# Fitting a nanobody to the Dok-7 PH domain

This site on the PH domain of Dok-7, from Takifugu rubripes, poses a mixed chemical problem. Leucines lie among threonines, charged groups and exposed backbone, so a binder has to cover greasy surface without stranding polar atoms away from water.

Target sequence: SVVVEGYARLRDGKKWKTRWLVLRKPSPVADCLLLLVFKDKSDKVQGNKERLSATLEELCGLEVGPWYEGVAFTLAILCLTQTTLLGFDSKEALLAWDARLRYSLG

Starting nanobody: EVQLVESGGGVVQPGGSLRLSCAASGFTFSEYGMSWVRQAPGKGPEWVSAIGASGDGAYYADSVKGRFTISRDNSKNTLYLQMNSLRPEDTALYYCAKLNSPSEGPPRGHSSQGTLVTVSS

All structures and binding effects here come from computation, not experiment. Residues are numbered sequentially along each chain, not by an antibody scheme. Each variant is compared with the parent sequence, meaning the best design so far.

## G33F, A53Y and S101Q

Binder Gly33 has no steady contact, Ala53 hydrogen-bonds through its backbone to target Tyr68, and Ser101 hydrogen-bonds to target Asp12. In simulations, the triple variant is predicted to bind far more favorably than the starting design, and it becomes the parent sequence.

Phe33 rests on target Thr83, Tyr53 lies against target Tyr68, and Gln101 touches target Asp12 while bonding to the Gly13 backbone. Binder Leu99 and Asn100 gain contacts around target Thr81, although Glu31 loses its salt bridge to target Lys14. This comparison cannot apportion credit among the mutations.

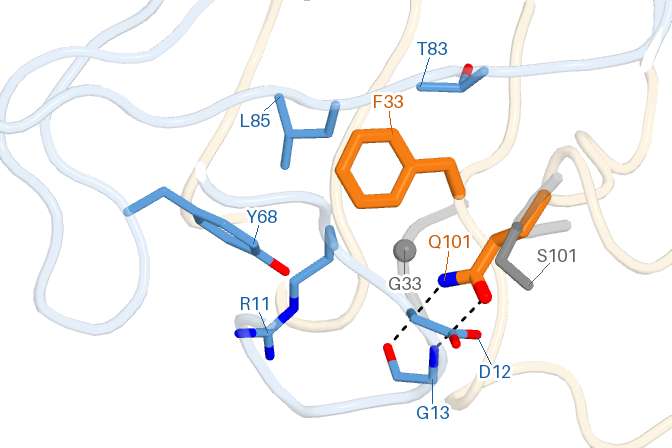
S101Q and G33F near target Asp12, Gly13, Tyr68 and Thr83, with old side chains gray, new ones orange and target residues blue. The close-ups each come from a single predicted structure, whose polar contacts are dashed; some don't hold up in repeat predictions, and the text doesn't count them.

## Y53M

Binder Tyr53 leans on target Tyr68. With methionine there, binding is expected to stay about level, and the parent sequence stands. The backbone bond to Tyr68 and the Glu31 salt bridge return, perhaps offsetting the lost ring contact.

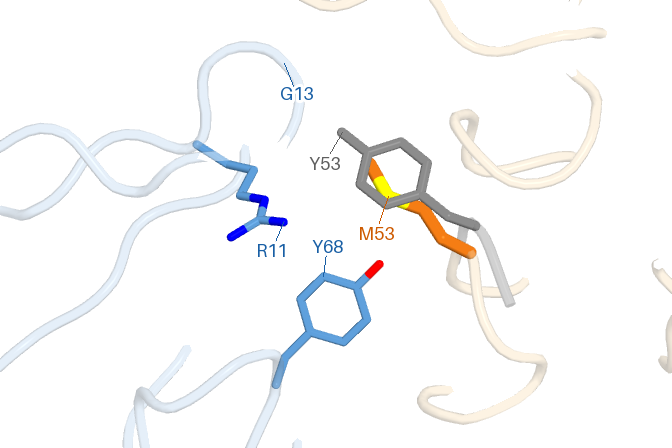
Y53M beside target Arg11, Gly13 and Tyr68.

## G105N

Gly105, in the binder's CDR3 loop, only grazes target Gln82. Following G105N, the target is predicted to be bound less well, so glycine stays. Asn105 finds no steady partner, and the contacts do not explain the loss. The loop may prefer glycine's flexibility.

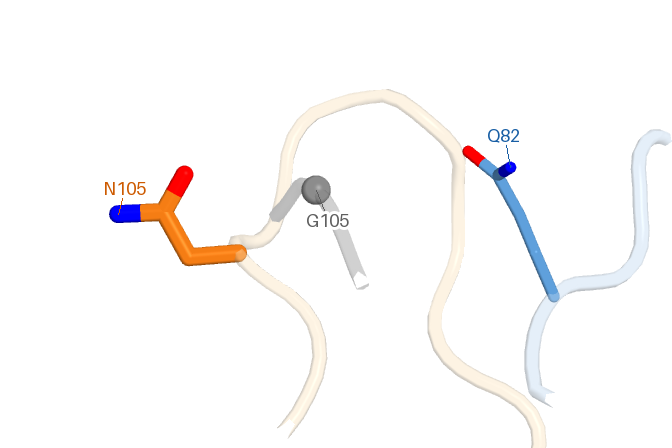
G105N near target Gln82.

## Y53P, N100Q and G105K

Binder Tyr53 contacts target Tyr68, Asn100 pairs backbone to backbone with target Thr81 and Thr83, and Gly105 skims target Gln82. Under these mutations, the modelled interface is about as strong as before, and none is kept.

Gln100 preserves the backbone pairing, Pro53 hardly reaches Tyr68, and Lys105 has no lasting contact. Gains and losses could be cancelling.

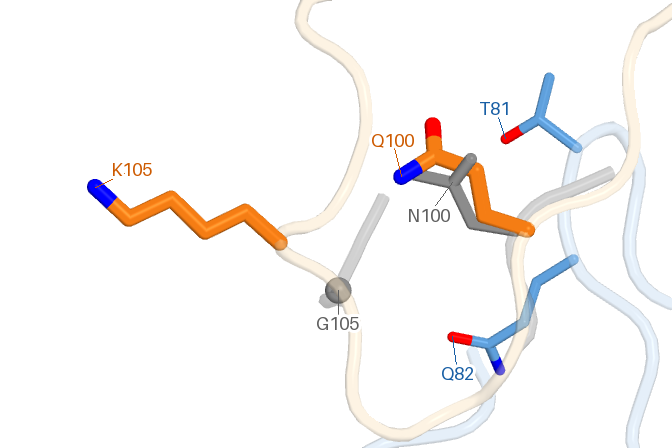
N100Q and G105K with target Thr81 and Gln82.

## L99D

Binder Leu99 sits against target Thr81 and Gln82. In the simulated complex, the L99D variant is predicted to bind less favorably than the parent sequence.

Asp99 hydrogen-bonds to target Thr83, but binder Asn100 loses its backbone bond to that residue, and Gln101 and Pro107 lose packing. Burying a carboxylate probably costs more than the new bonds repay.

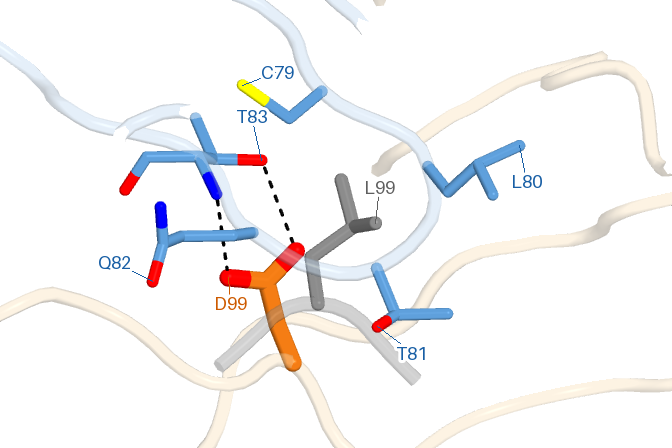
L99D against the target stretch from Cys79 to Thr83.

## S103W

Binder Ser103 lightly brushes target Asp12 and Leu52. Once tryptophan replaces it, binding is expected to decrease. Trp103 covers both residues and target Leu10, while binder Gln101 loses its packing against Asp12. The large ring may displace a useful neighbor.

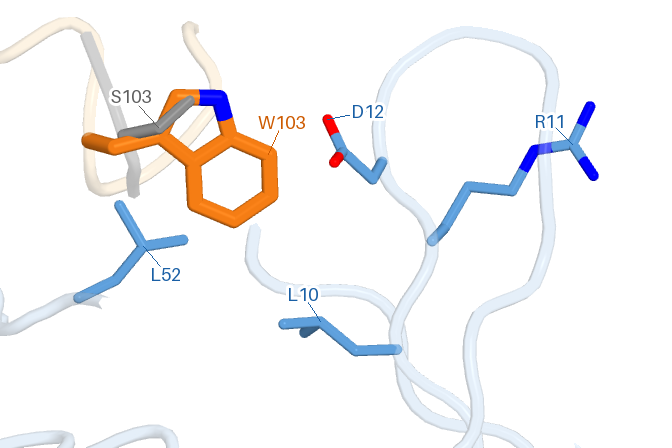
S103W among target Leu10, Arg11, Asp12 and Leu52.

## Y53A

This mutation returns binder Tyr53, which rests against target Tyr68, to the starting alanine. Following Y53A, the target is predicted to be bound better, making this the new parent sequence.

Ala53 regains the backbone bond to Tyr68, and binder Tyr59 bonds to target Thr74. Methionine also restores that backbone bond without a net benefit, so small size is the likelier advantage.

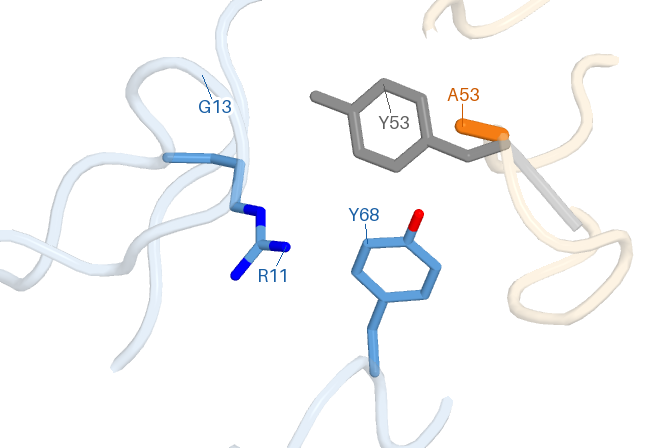
Y53A beside target Arg11, Gly13 and Tyr68.

## S103Y

Binder Ser103 now contacts target Leu52. Under S103Y, the computed interface becomes weaker. Tyr103 keeps that contact and adds target Asp12, so the contacts alone do not explain the drop. Together with tryptophan, it suggests that bulky rings fit poorly here.

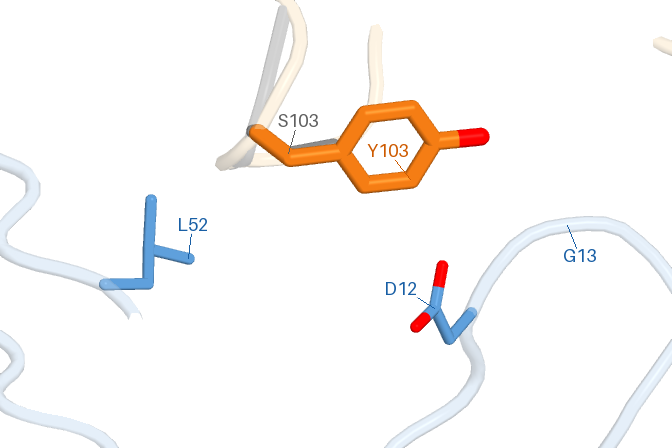
S103Y near target Asp12, Gly13 and Leu52.

## A53I

Binder Ala53 meets target Tyr68 through a backbone hydrogen bond. In simulations, the A53I variant is predicted to bind less favorably than the parent sequence. The bond survives, which again points to side-chain size, or perhaps to strain from branching next to the backbone.

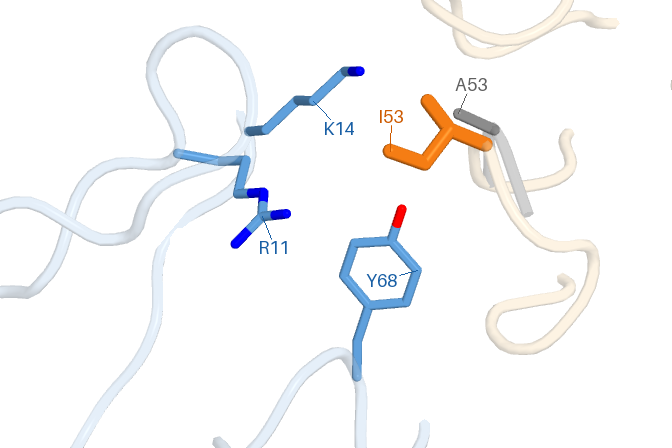
A53I with target Arg11, Lys14 and Tyr68.

## A50H

Binder Ala50 just reaches target Leu78. With histidine in its place, binding is expected to fall. His50 presses against Leu78, but the salt bridge from binder Lys65 to target Glu63 disappears, as does a repulsion between binder Asp62 and Glu63. The ring may nudge this side of the nanobody out of position.

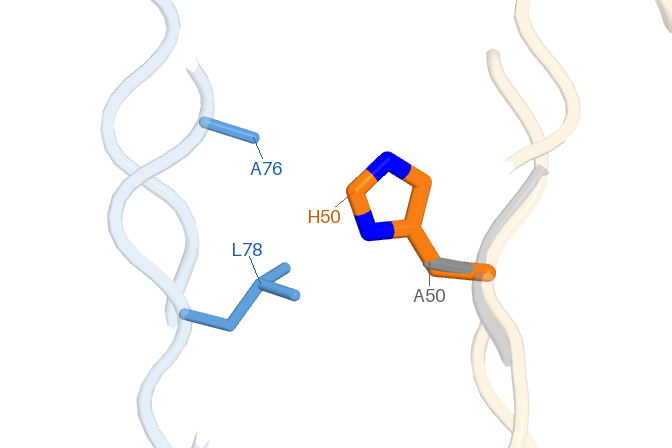
A50H facing target Ala76 and Leu78.

## F33A

Binder Phe33 nestles among target Tyr68, Thr83 and Leu85. Following F33A, the target is predicted to be bound worse. Ala33 retains only a faint touch on Thr83. This single mutation isolates the ring's value, which probably lies in filling a largely nonpolar space.

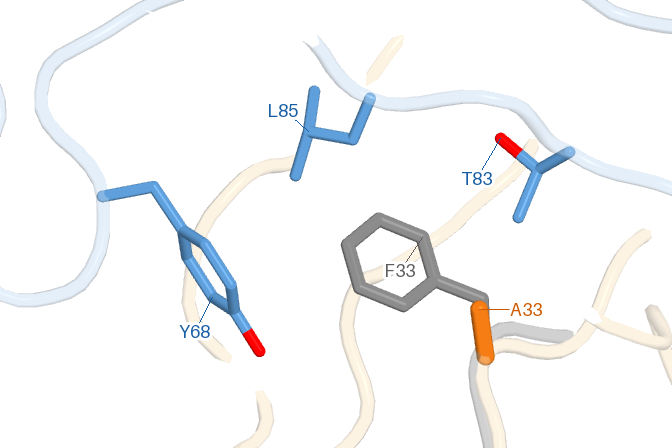
F33A among target Tyr68, Thr83 and Leu85.

## L99Q, P102N and G105L

Binder Leu99 spans target Thr81 to Thr83, Pro102 rests on target Leu35 and Thr84, and Gly105 grazes target Gln82. Under these mutations, the modelled interface becomes much weaker.

Gln99 bonds to the target backbone and Thr83, Asn102 bonds to Thr84 but leaves Leu35, and Leu105 finds no partner. Binder Gln101, Ser103 and Pro107 also lose packing. Exchanging nonpolar contact for hydrogen bonds looks like a poor trade, though no single mutation can be blamed.

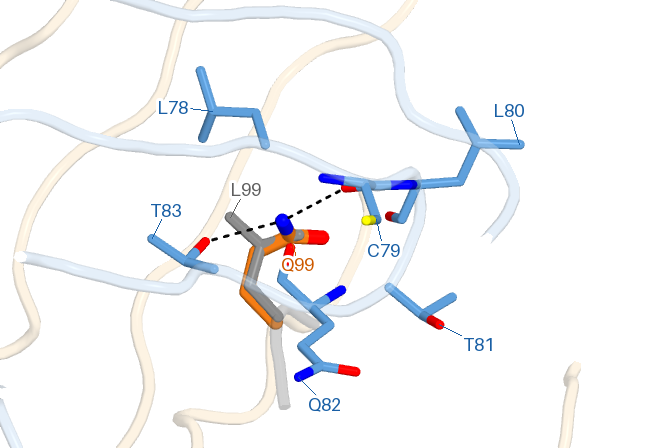
L99Q against the target stretch from Leu78 to Thr83.

## G52Q

Binder Gly52, in CDR2, makes only glancing contact with target Tyr68. In the simulated complex, the G52Q variant is predicted to bind more favorably than the parent sequence, and the mutation is carried forward.

Gln52 lies along Tyr68 and hydrogen-bonds to the backbone of target Trp67, while binder Ser103 gains a bond to target Asp12. Binder Ala53 and Asp56 give up their Tyr68 contacts. Glutamine's ability to pack and bond at once plausibly outweighs those losses.

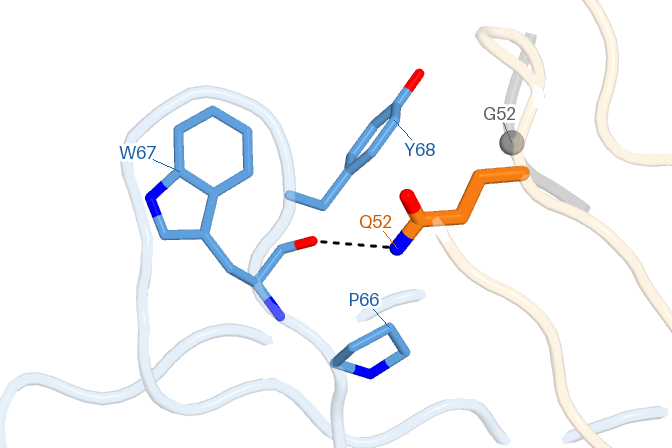
G52Q beside target Pro66, Trp67 and Tyr68.

## L99G

Binder Leu99 covers target Thr81, Gln82 and Thr83. Once its side chain is removed, binding is expected to decrease sharply. Gly99 scarcely reaches those residues, probably leaving a cavity and a looser loop.

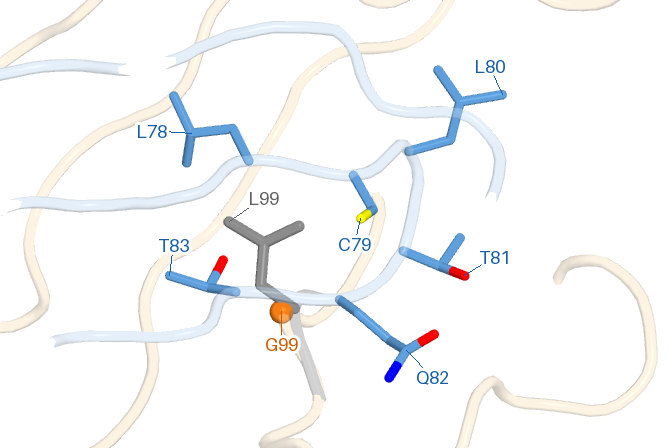
L99G against the target stretch from Leu78 to Thr83.

## E31R, F33Y and Y59F

Binder Glu31 forms a salt bridge with target Lys14, Phe33 contacts target Tyr68, Thr83 and Leu85, and Tyr59 lies across target Glu63, Gly65, Pro66 and Ala76. Following these mutations, the target is predicted to be bound less well.

Arg31 still touches Lys14 but loses the salt bridge, Tyr33 keeps the same partners, and Phe59 trades Ala76 for target Leu78. Charge reversal is a plausible cause, but so is adding or removing a hydroxyl.

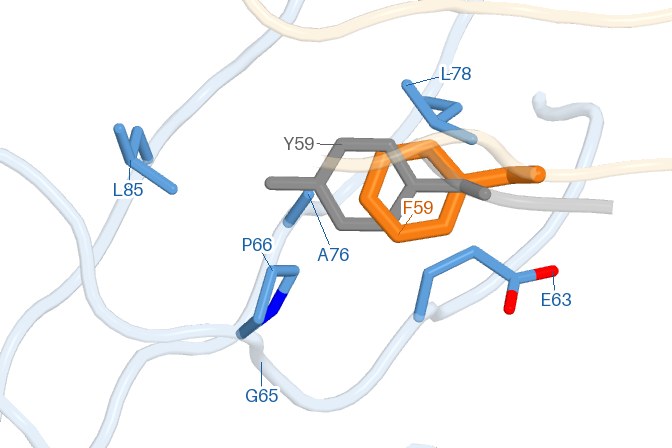
Y59F with target Glu63, Gly65, Pro66, Ala76 and Leu78.

## S103A

Binder Ser103 hydrogen-bonds to target Asp12. Under S103A, the computed interface is about as strong as before, and serine stays. Ala103 contacts target Leu52 instead, suggesting that smallness matters more here than the hydroxyl.

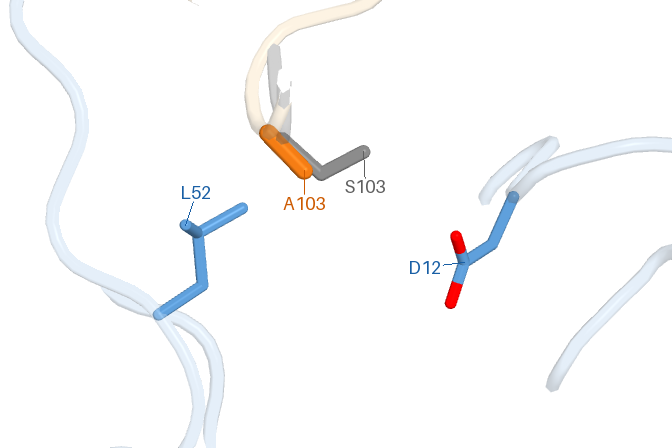
S103A near target Asp12 and Leu52.

## The design with G33F, G52Q and S101Q

The best design overall is the G52Q variant, which also carries G33F and S101Q. It is predicted to bind far better than the starting nanobody, with a confidently modelled interface.

Final sequence: EVQLVESGGGVVQPGGSLRLSCAASGFTFSEYFMSWVRQAPGKGPEWVSAIQASGDGAYYADSVKGRFTISRDNSKNTLYLQMNSLRPEDTALYYCAKLNQPSEGPPRGHSSQGTLVTVSS

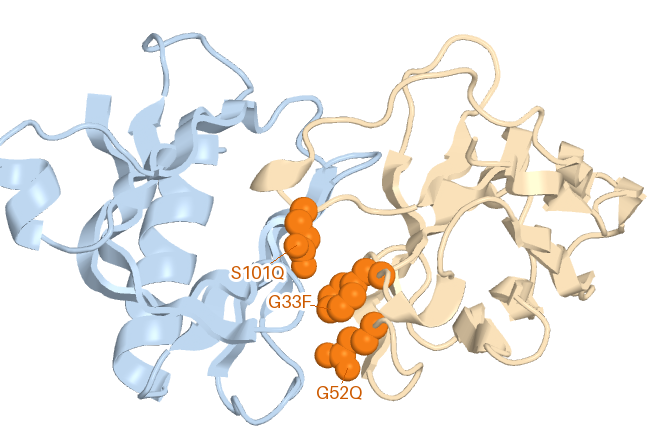
The whole final complex, with the target pale blue, the binder pale orange and side chains that differ from the start as orange spheres.

## What this target wants from a binder

The predictions favor nonpolar packing around target Thr83, supplied by binder Phe33 and Leu99. Beside them, binder Asn100 pairs with the target backbone and Pro102 covers target Leu35 and Thr84. Binder Val37, Pro45 and Trp47 cover target Leu78 and Leu80, though no variant tests them.

Polar groups appear useful where they add to packing. Binder Gln52 is favored against target Trp67 and Tyr68. The best design also has Gln101 reaching target Gly13 and Glu31 paired with target Lys14, although neither is tested alone.

Elsewhere on the binder, the predictions favor small residues: alanine at 50 and 53, serine or alanine at 103, and, less certainly, glycine at 105. They disfavor large rings at 103, removing the ring at 33, and replacing Leu99 with aspartate or glycine. Extra contacts alone do not ensure better predicted binding, especially when neighboring residues lose theirs.